User: What chemical problem does a binder face on this LppA-like lipoprotein from Thermomonosporaceae?

The target sequence is MKVTRICALVLALGSGCAHGMTLPEAADRLESDSRGVLAEGARRLGAPGARPRIVFNDRHPCGGGRSRRLLRGTVPLRHGPDPRVDLDNATDVTIGLARARGYRLERPPAITRKFRTFTMAREGSIVRMVVQLHGGHHSSMRIDASTVCLPGA

The starting design, an 88-residue minibinder, is MDENYYLEIDSYKDPDDGIPYIHIIFASENGPSALFALEGYELISYKPYSIGDIYYFDFLLKKGDKRYRFSFSFDRKTKEFRSELEEI

Computed backbone of the complex, before any changes:
């Protein structure tokens, strides 16, 4: 009999409840913040006529009666002759937009000549946004936002 | 220790200059993420595995005629990442 596993499961369930936010509340926060960053990103960085596009916005099971919300959105970006200049500006703007909504940069961005990627997380890490910025002719921003796993209703 | 993870691997050639790129997103279910970007490498294969509380991800890469191994790991207890790129 695996009594030890029962104790570990109880601790994991307790950790989920420590956030105090329900999945619907966390999902609402995720959607509002993501749509805001995408919309403002489109206004400040977007290619002419660019509009944010939500690729998916779905609930996913985590096991143990818990679920999380996942959202992906994209914005076509304007570009100039130097993708590094474009990406440095887009990185600074996007970090600022997320910071205005209560997010912090989790780790330094991963950087190549035509790409930037980084994670913005809210205090308490209830919502995270993974940002990908592509440079060049097909410049784009992609945001993959997720909640932590929370008990479902 | 039932923490799940999300792993995304995108391997492509840049349409403007043909340079190959690999982008990796690793996100633990309730913990930190690790993000990697490799310029000039093509992905041949990868192998995920685990030993105890550590997830390992080994990527076999090429750059021209040379082969490389990019590896990273995530320790579920300490929440630490390690990574290494080496020619093989």
């Amino acid at each position: 009999m695996k009594v030890t596993r029962i104790c570990a499961l109880v601790l994991a369930l307790g950790s989920g409840c420590a956030h105090g936010m329900t999945l619907p509340e966390a999902a609402d926060r995720l959607e509002s913040d993501s749509r805001g960053v995408l919309a403002e990103g489109a206004r400040r960085l977007g290619a002419p006529g660019a509009r944010p596009r939500i690729v998916f916005n779905d609930r996913h099971p985590c096991g143990g009666g818990r679920s999380r919300r996942l959202l992906r959105g994209t914005v076509p970006l304007r570009h100039g002759p130097d993708p590094r200049v474009d990406l440095d500006n887009a990185t600074d703007v996007t970090i600022g937009l997320a910071r205005a909504r209560g997010y912090r940069l989790e780790r330094p961005p991963a950087i190549t000549r035509k790409f930037r990627t980084f994670t913005m997380a809210r205090e308490g890490s209830i919502v995270r946004m993974v940002v990908q910025l592509h440079g060049g002719h097909h410049s784009s921003m992609r945001i993959d936002a997720s909640t932590v796993c929370l008990p479902g209703a | 220790m039932d923490e799940n993870y999300y792993l995304e691997i995108d391997s492509y050639k840049d349409p403007d200059d043909g340079i190959p790129y690999i982008h990796i997103i690793f996100a633990s279910e309730n913990g930190p993420s690790a993000l990697f970007a490799l310029e000039g490498y093509e992905l041949i294969s990868y192998k995920p595995y685990s030993i105890g509380d550590i997830y390992y991800f080994d990527f076999l890469l090429k750059k021209g005629d040379k082969r490389y191994r990019f590896s990273f790991s995530f320790d579920r207890k300490t929440k630490e990442f390690r990574s290494e790129l080496e020619e093989i």

Reply: It has to fit a surface built largely from strands, where arginines, a lysine and histidines lie alongside threonines and hydrophobic side chains. That means matching both charge and shape. In the starting model, binder Glu8 pairs with target Arg72 and Arg142, binder Asp14, Asp16 and Asp17 gather around target Lys114, and the binder's second and third strands meet target Phe115. All structures and outcomes here are computed predictions, with no experiment to confirm them.

User: Each step is compared with the best design so far, the reference. What does the binder substitution Tyr12Glu do?

Reply: Predicted binding is weaker, so the starting design remains the reference. Tyr12, on the first strand, grazes target His134, while glutamate finds no lasting partner. The binder shifts, gaining a salt bridge from its Asp10 to target Arg142 but losing the packing of its Ala37 against target Phe115.

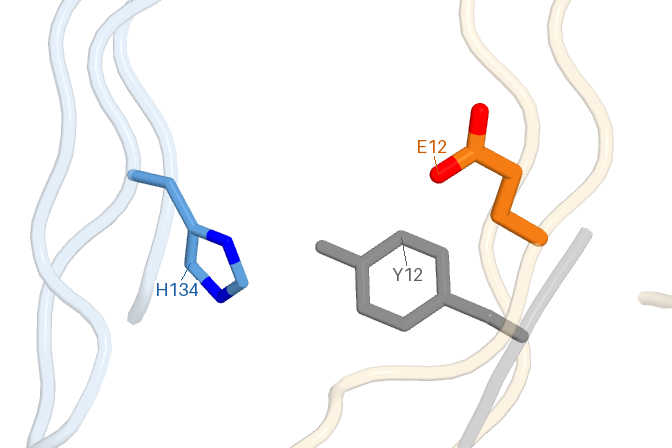
Tyr12Glu near target His134, with the old side chain in gray, the new one in orange and target residues in blue. In every panel, a dashed line is a polar contact in that particular model; the text goes by what most predictions agree on, which may be fewer bonds.

User: What about Glu39Pro, on the third strand?

Reply: The design is far less likely to bind, by the model. Glu39 rests against target Thr112 and holds target Arg113 through a salt bridge and a hydrogen bond to its backbone. With proline, the binder cannot be placed reliably. Losing the acidic side chain may be responsible, and proline may also distort the strand.

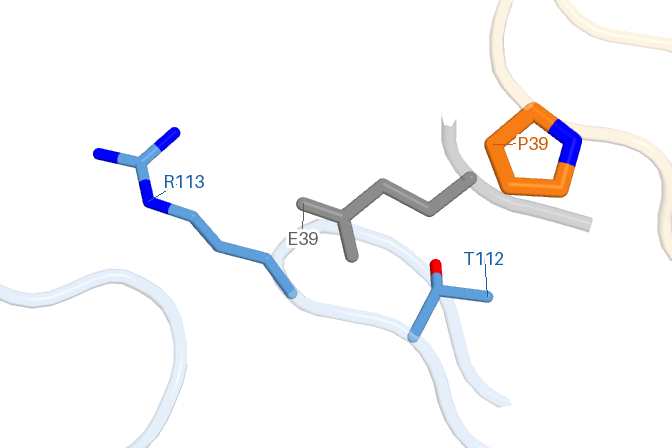
Glu39Pro with target Thr112 and Arg113.

User: And Ala37Gln, on the same strand?

Reply: Predicted binding is much weaker. The methyl group of Ala37 sits against target Phe115, and the glutamine variant has no dependable docking position. A longer, polar side chain probably does not fit there.

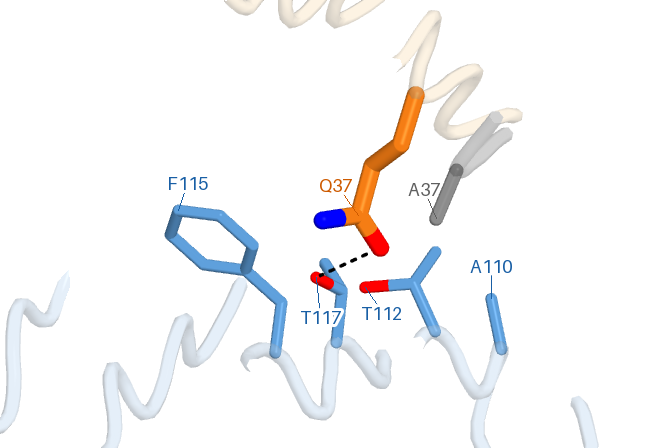
Ala37Gln among target Ala110, Thr112, Phe115 and Thr117.

User: How does Ser28Asp fare, on the second strand?

Reply: It makes binding more likely, by the model, and this design becomes the reference. Ser28 only brushes target Arg68, and aspartate makes no persistent contact, so direct contacts do not explain the gain. A negative charge may suit the arginine-rich surroundings at longer range.

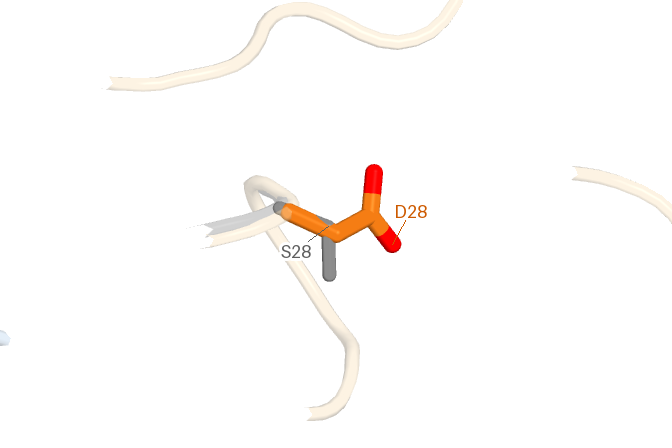
Ser28Asp, with no target residue close enough to be drawn.

User: With Asp28 in place, what does His23Phe do?

Reply: It greatly weakens predicted binding. Either ring at this second-strand position lies against target Phe115, but with phenylalanine the binder moves. Its Tyr12 reaches that same target residue, while its Leu35 leaves target Phe118 and Val130. The larger ring may disturb the neighbouring packing.

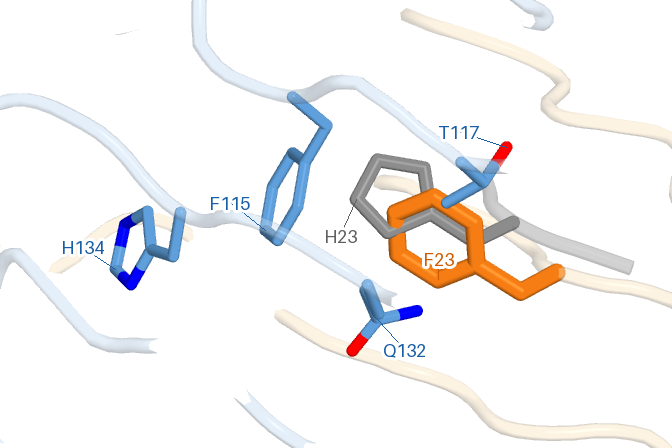
His23Phe with target Phe115, Thr117, Gln132 and His134.

User: What happens with Asn4Ser, in the loop near the binder's N-terminus?

Reply: Binding becomes far less likely, by the model. In this reference, Asn4 forms a hydrogen bond to the backbone of target Cys62. With serine, no reliable complex emerges. The shorter side chain may be unable to supply a contact that this particular reference relies on.

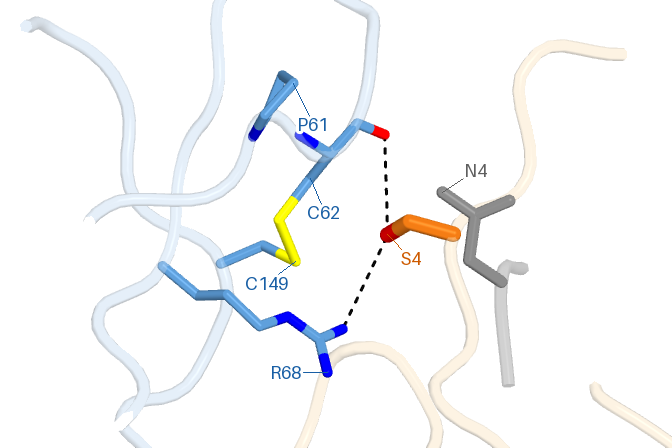
Asn4Ser near target Pro61, Cys62, Arg68 and Cys149.

User: What does Ala37Val give?

Reply: Much weaker predicted binding. Valine meets target Thr112 in place of Phe115, and the binder shifts, losing hydrogen bonds from its Gly31 to target Arg128 and from its Ser33 to target Thr119. Valine is nonpolar, so bulk may be the problem it shares with glutamine.

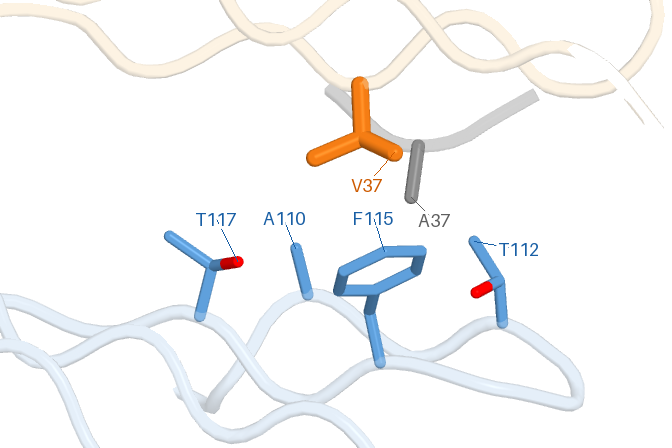
Ala37Val with target Ala110, Thr112, Phe115 and Thr117.

User: And Ala37Trp?

Reply: By the model, this design is also far less likely to bind. Tryptophan lies against target Ala110 instead of Phe115. The displaced binder gains contacts near its N-terminus, but loses the same hydrogen bonds as with valine, along with the salt bridge from its Glu8 to target Arg142. Again, space appears limited.

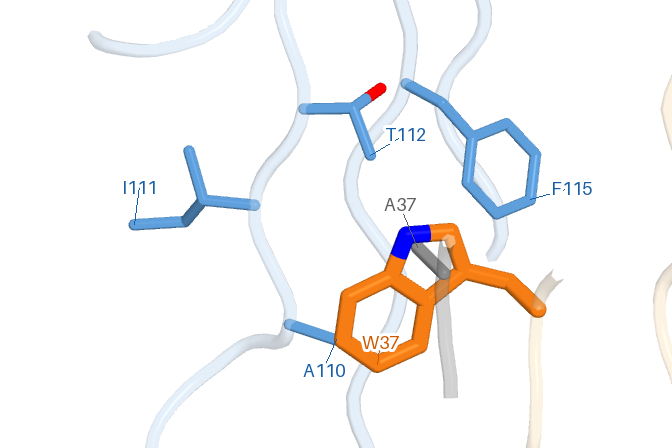
Ala37Trp beside target Ala110, Ile111, Thr112 and Phe115.

User: What is the effect of Ala34Gly, on the third strand?

Reply: Predicted binding is stronger, and the reference now carries Ser28Asp/Ala34Gly. Ala34 has no stable contact, whereas glycine lightly touches target Arg107. Removing the methyl group may let the strand settle closer or adjust its backbone, although so faint a contact leaves the reason uncertain.

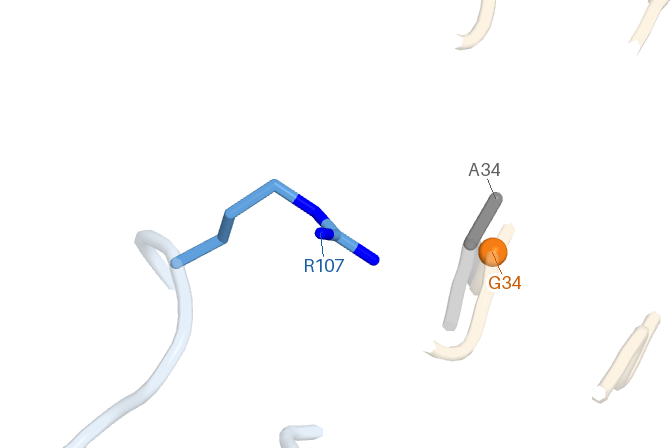
Ala34Gly next to target Arg107.

User: From there, how does Glu3Pro do?

Reply: It is less likely to bind, by the model. Glu3, in the N-terminal loop, has no regular partner, while proline rests on target Cys62 and nearby binder residues engage target Arg66 and Arg68. However, binder Glu29, Asn30 and Gly31 lose their hydrogen bonds to target Arg68, Cys149 and Arg128, respectively. The new contacts seem a poor exchange for that loop's hold.

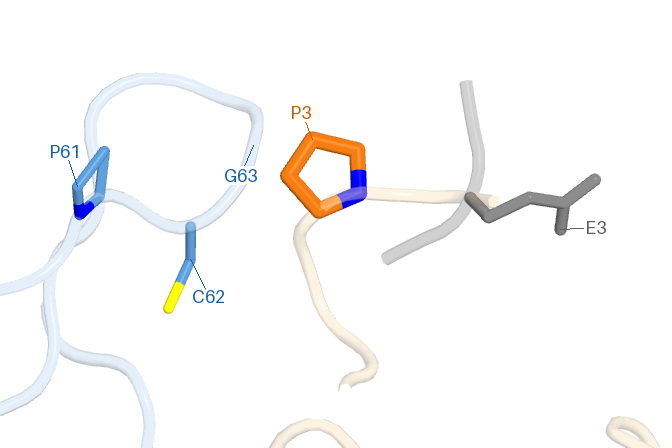
Glu3Pro with target Pro61, Cys62 and Gly63, the old binder overlaid on the new pose.

User: What about Ile25Leu, on the second strand?

Reply: Predicted binding weakens. Ile25 skims target Val130, Gln132, Arg142 and Asp144, while leucine packs more firmly against Val130. The binder shifts, and its Asn30 and Gly31 again lose their hydrogen bonds. Moving the side chain's branch point may improve local packing at the expense of the wider fit.

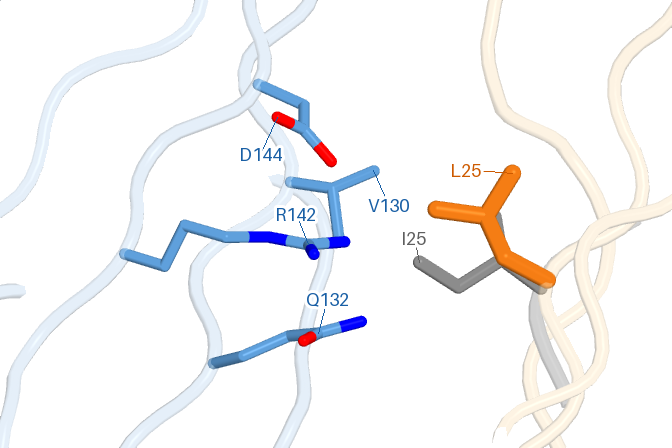
Ile25Leu among target Val130, Gln132, Arg142 and Asp144.

User: What does His23Phe do now that the reference includes Gly34?

Reply: It again makes binding far less likely, by the model. The ring keeps its contact with target Phe115, which binder Tyr12 and Tyr21 also reach as the binder moves. Binder Asp16 loses its hydrogen bond to the backbone of target His137, and binder Asp17 its salt bridge to target Lys114. Extra aromatic packing apparently does not compensate.

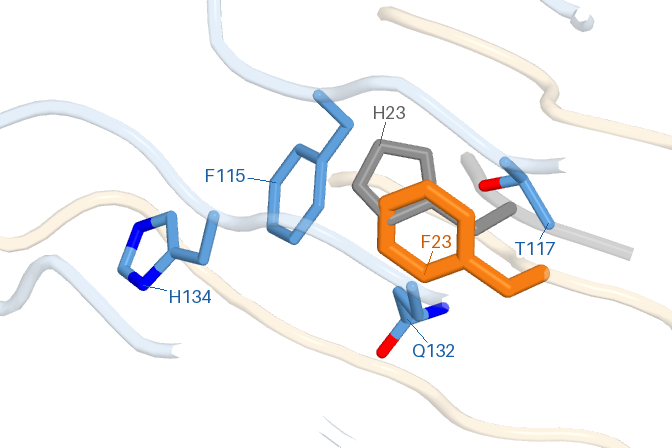
His23Phe beside target Phe115, Thr117, Gln132 and His134.

User: And Ala37Val on this reference?

Reply: Predicted binding is much weaker here too. Position 37 once more trades target Phe115 for Thr112, and the binder loop from Glu29 to Gly31 loses its original hydrogen bonds while others form. The preference for alanine holds in both backgrounds.

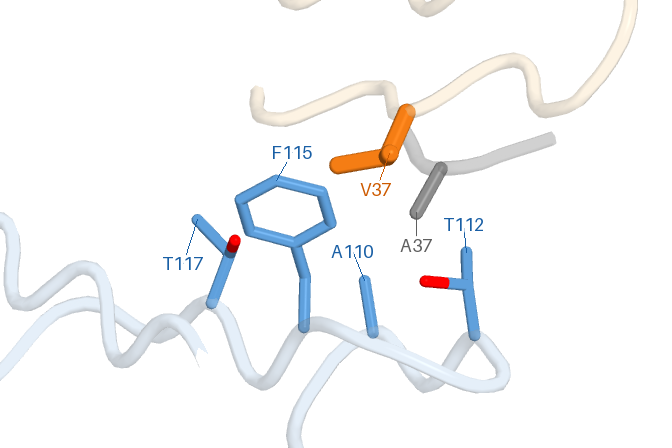
Ala37Val near target Ala110, Thr112, Phe115 and Thr117.

User: How about Asn4Ser in this background?

Reply: Predicted binding is essentially unchanged, and the reference keeps Asn4. Neither residue holds on to the target here, though binder Ser33 gains a backbone hydrogen bond to target Glu106. Asparagine no longer has a bond to target Cys62 to lose, which may explain why a substitution that is costly in one background is neutral in another.

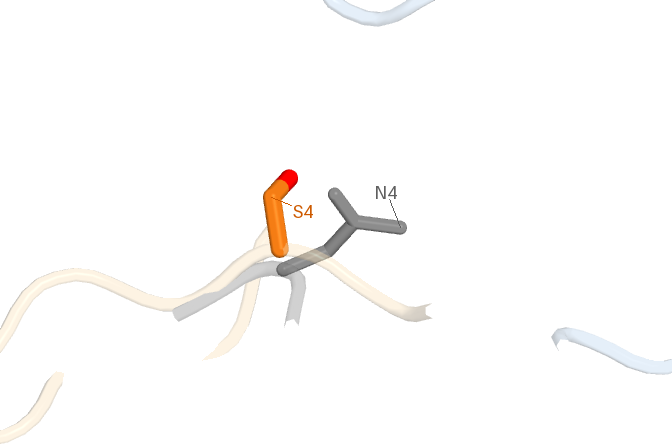
Asn4Ser, with no target residue near enough to be shown.

User: What comes of Ala27Leu, on the second strand?

Reply: The design is much less likely to bind, by the model. Ala27 has no consistent contact, and leucine only grazes target Arg68, Leu70 and Ser146. Binder Glu3 gains contacts, but binder Glu8 loses its salt bridge to target Arg142, and binder Glu29 its backbone hydrogen bond to target Arg68. The added bulk may interfere with these polar pairings.

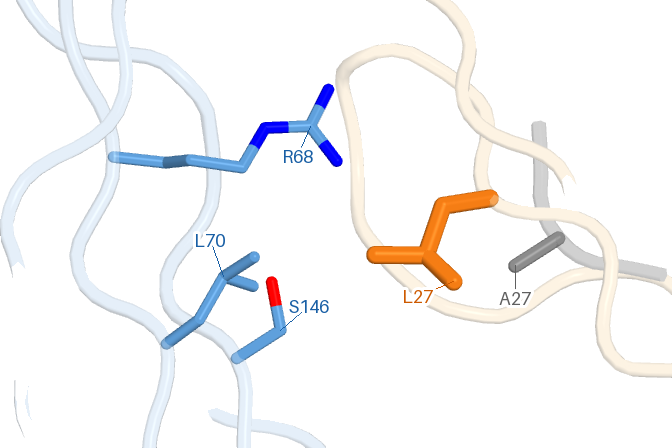
Ala27Leu with target Arg68, Leu70 and Ser146.

User: What does His23Arg do?

Reply: It leaves predicted binding far weaker. Arginine retains the packing against target Phe115 and adds a hydrogen bond to target Gln132, but it brings a positive charge close to target Arg142. Binder Asn30 also lets go of target Cys149. Repulsion may contribute, though neutral phenylalanine fares badly too, suggesting that histidine's compact shape matters.

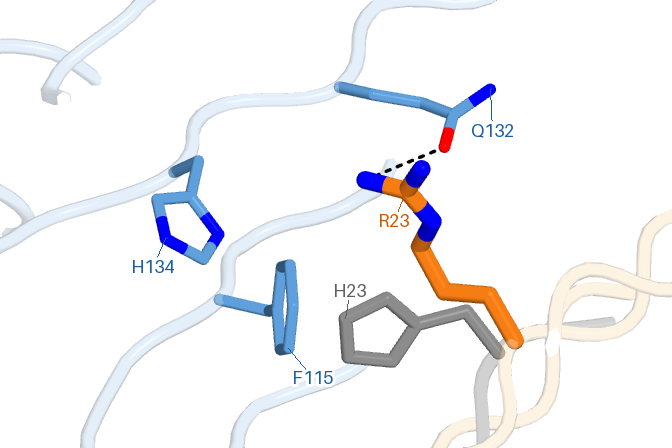
His23Arg with target Phe115, Gln132 and His134.

User: And Leu35Ile, on the third strand?

Reply: Binding is far less likely, by the model. Leu35 spans target Thr117, Phe118 and Val130, whereas isoleucine keeps Thr117 and Phe118 but misses Val130. The hydrogen bond from binder Asn30 to target Cys149 also disappears. Branching nearer the backbone probably gives the wrong shape for this patch, despite an equal volume.

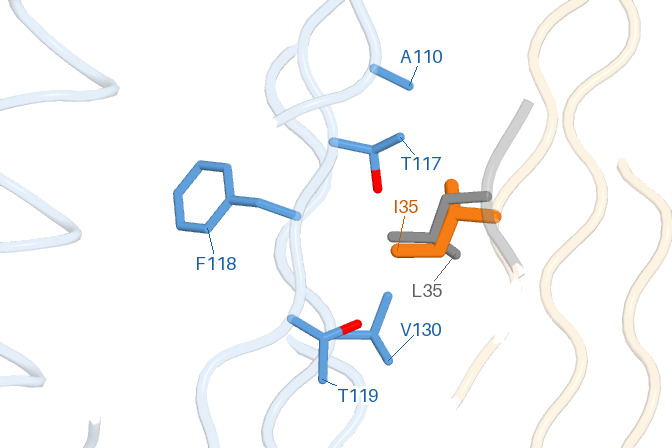
Leu35Ile among target Ala110, Thr117, Phe118, Thr119 and Val130.

User: How does Glu39Lys fare?

Reply: Predicted binding is much weaker. In this reference, Glu39 lies against target Thr112 and hydrogen-bonds to the backbone of target Arg113, without the earlier salt bridge. The lysine variant yields no trustworthy arrangement. Like proline, lysine cannot accept that hydrogen bond with its side chain, and its charge may also be repelled by the arginine.

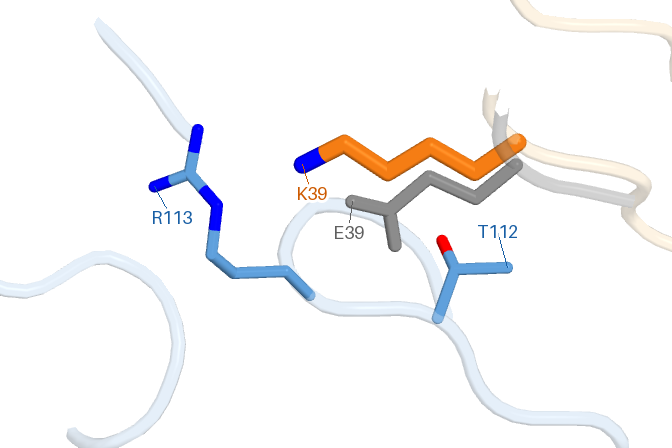
Glu39Lys with target Thr112 and Arg113, the variant overlaid on the earlier design's pose.

User: Which design is best overall?

Reply: The Ser28Asp/Ala34Gly design, which is far more likely to bind than the starting one, by the model, and has a confidently predicted interface. Each substitution helps in its own step, although neither makes a firm contact.

Its sequence is MDENYYLEIDSYKDPDDGIPYIHIIFADENGPSGLFALEGYELISYKPYSIGDIYYFDFLLKKGDKRYRFSFSFDRKTKEFRSELEEI

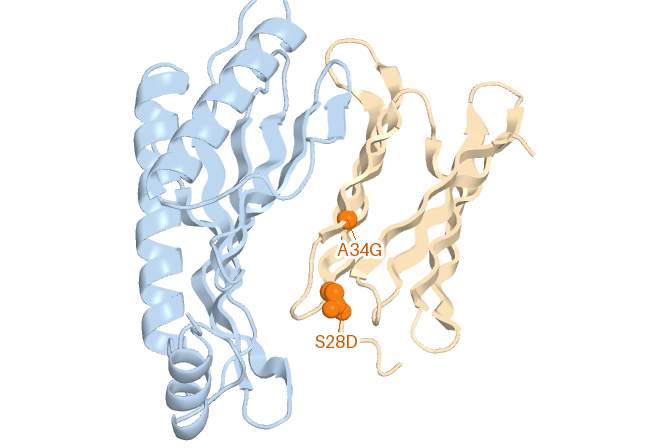
The whole final complex, with the target in pale blue, the binder in pale orange and the Ser28Asp/Ala34Gly substitutions as orange spheres.

User: So what does this target want from a binder?

Reply: The predictions favor a closely fitted centre flanked by acidic side chains. In the centre, they favor binder His23 and a small Ala37 against target Phe115, Leu35 across target Thr117, Phe118 and Val130, and isoleucine over leucine at position 25.

Around it, binder Glu8 pairs with target Arg72 and Arg142, binder Asp14, Asp16 and Asp17 with target Lys114, and binder Glu29 with target Arg66, while binder Glu39 holds the backbone of target Arg113. Hydrogen bonds from the binder's Glu29 to Gly31 loop and its Ser33 support this arrangement. Aspartate is preferred at position 28, glycine at 34, and tyrosine over glutamate at 12.

The predictions disfavor larger side chains at binder positions 23, 27 and 37, isoleucine at 35, proline at 3 or 39, and positive charges facing target arginines. New contacts are best judged by what they displace, since many variants with weaker predicted binding gain some while losing established hydrogen bonds elsewhere.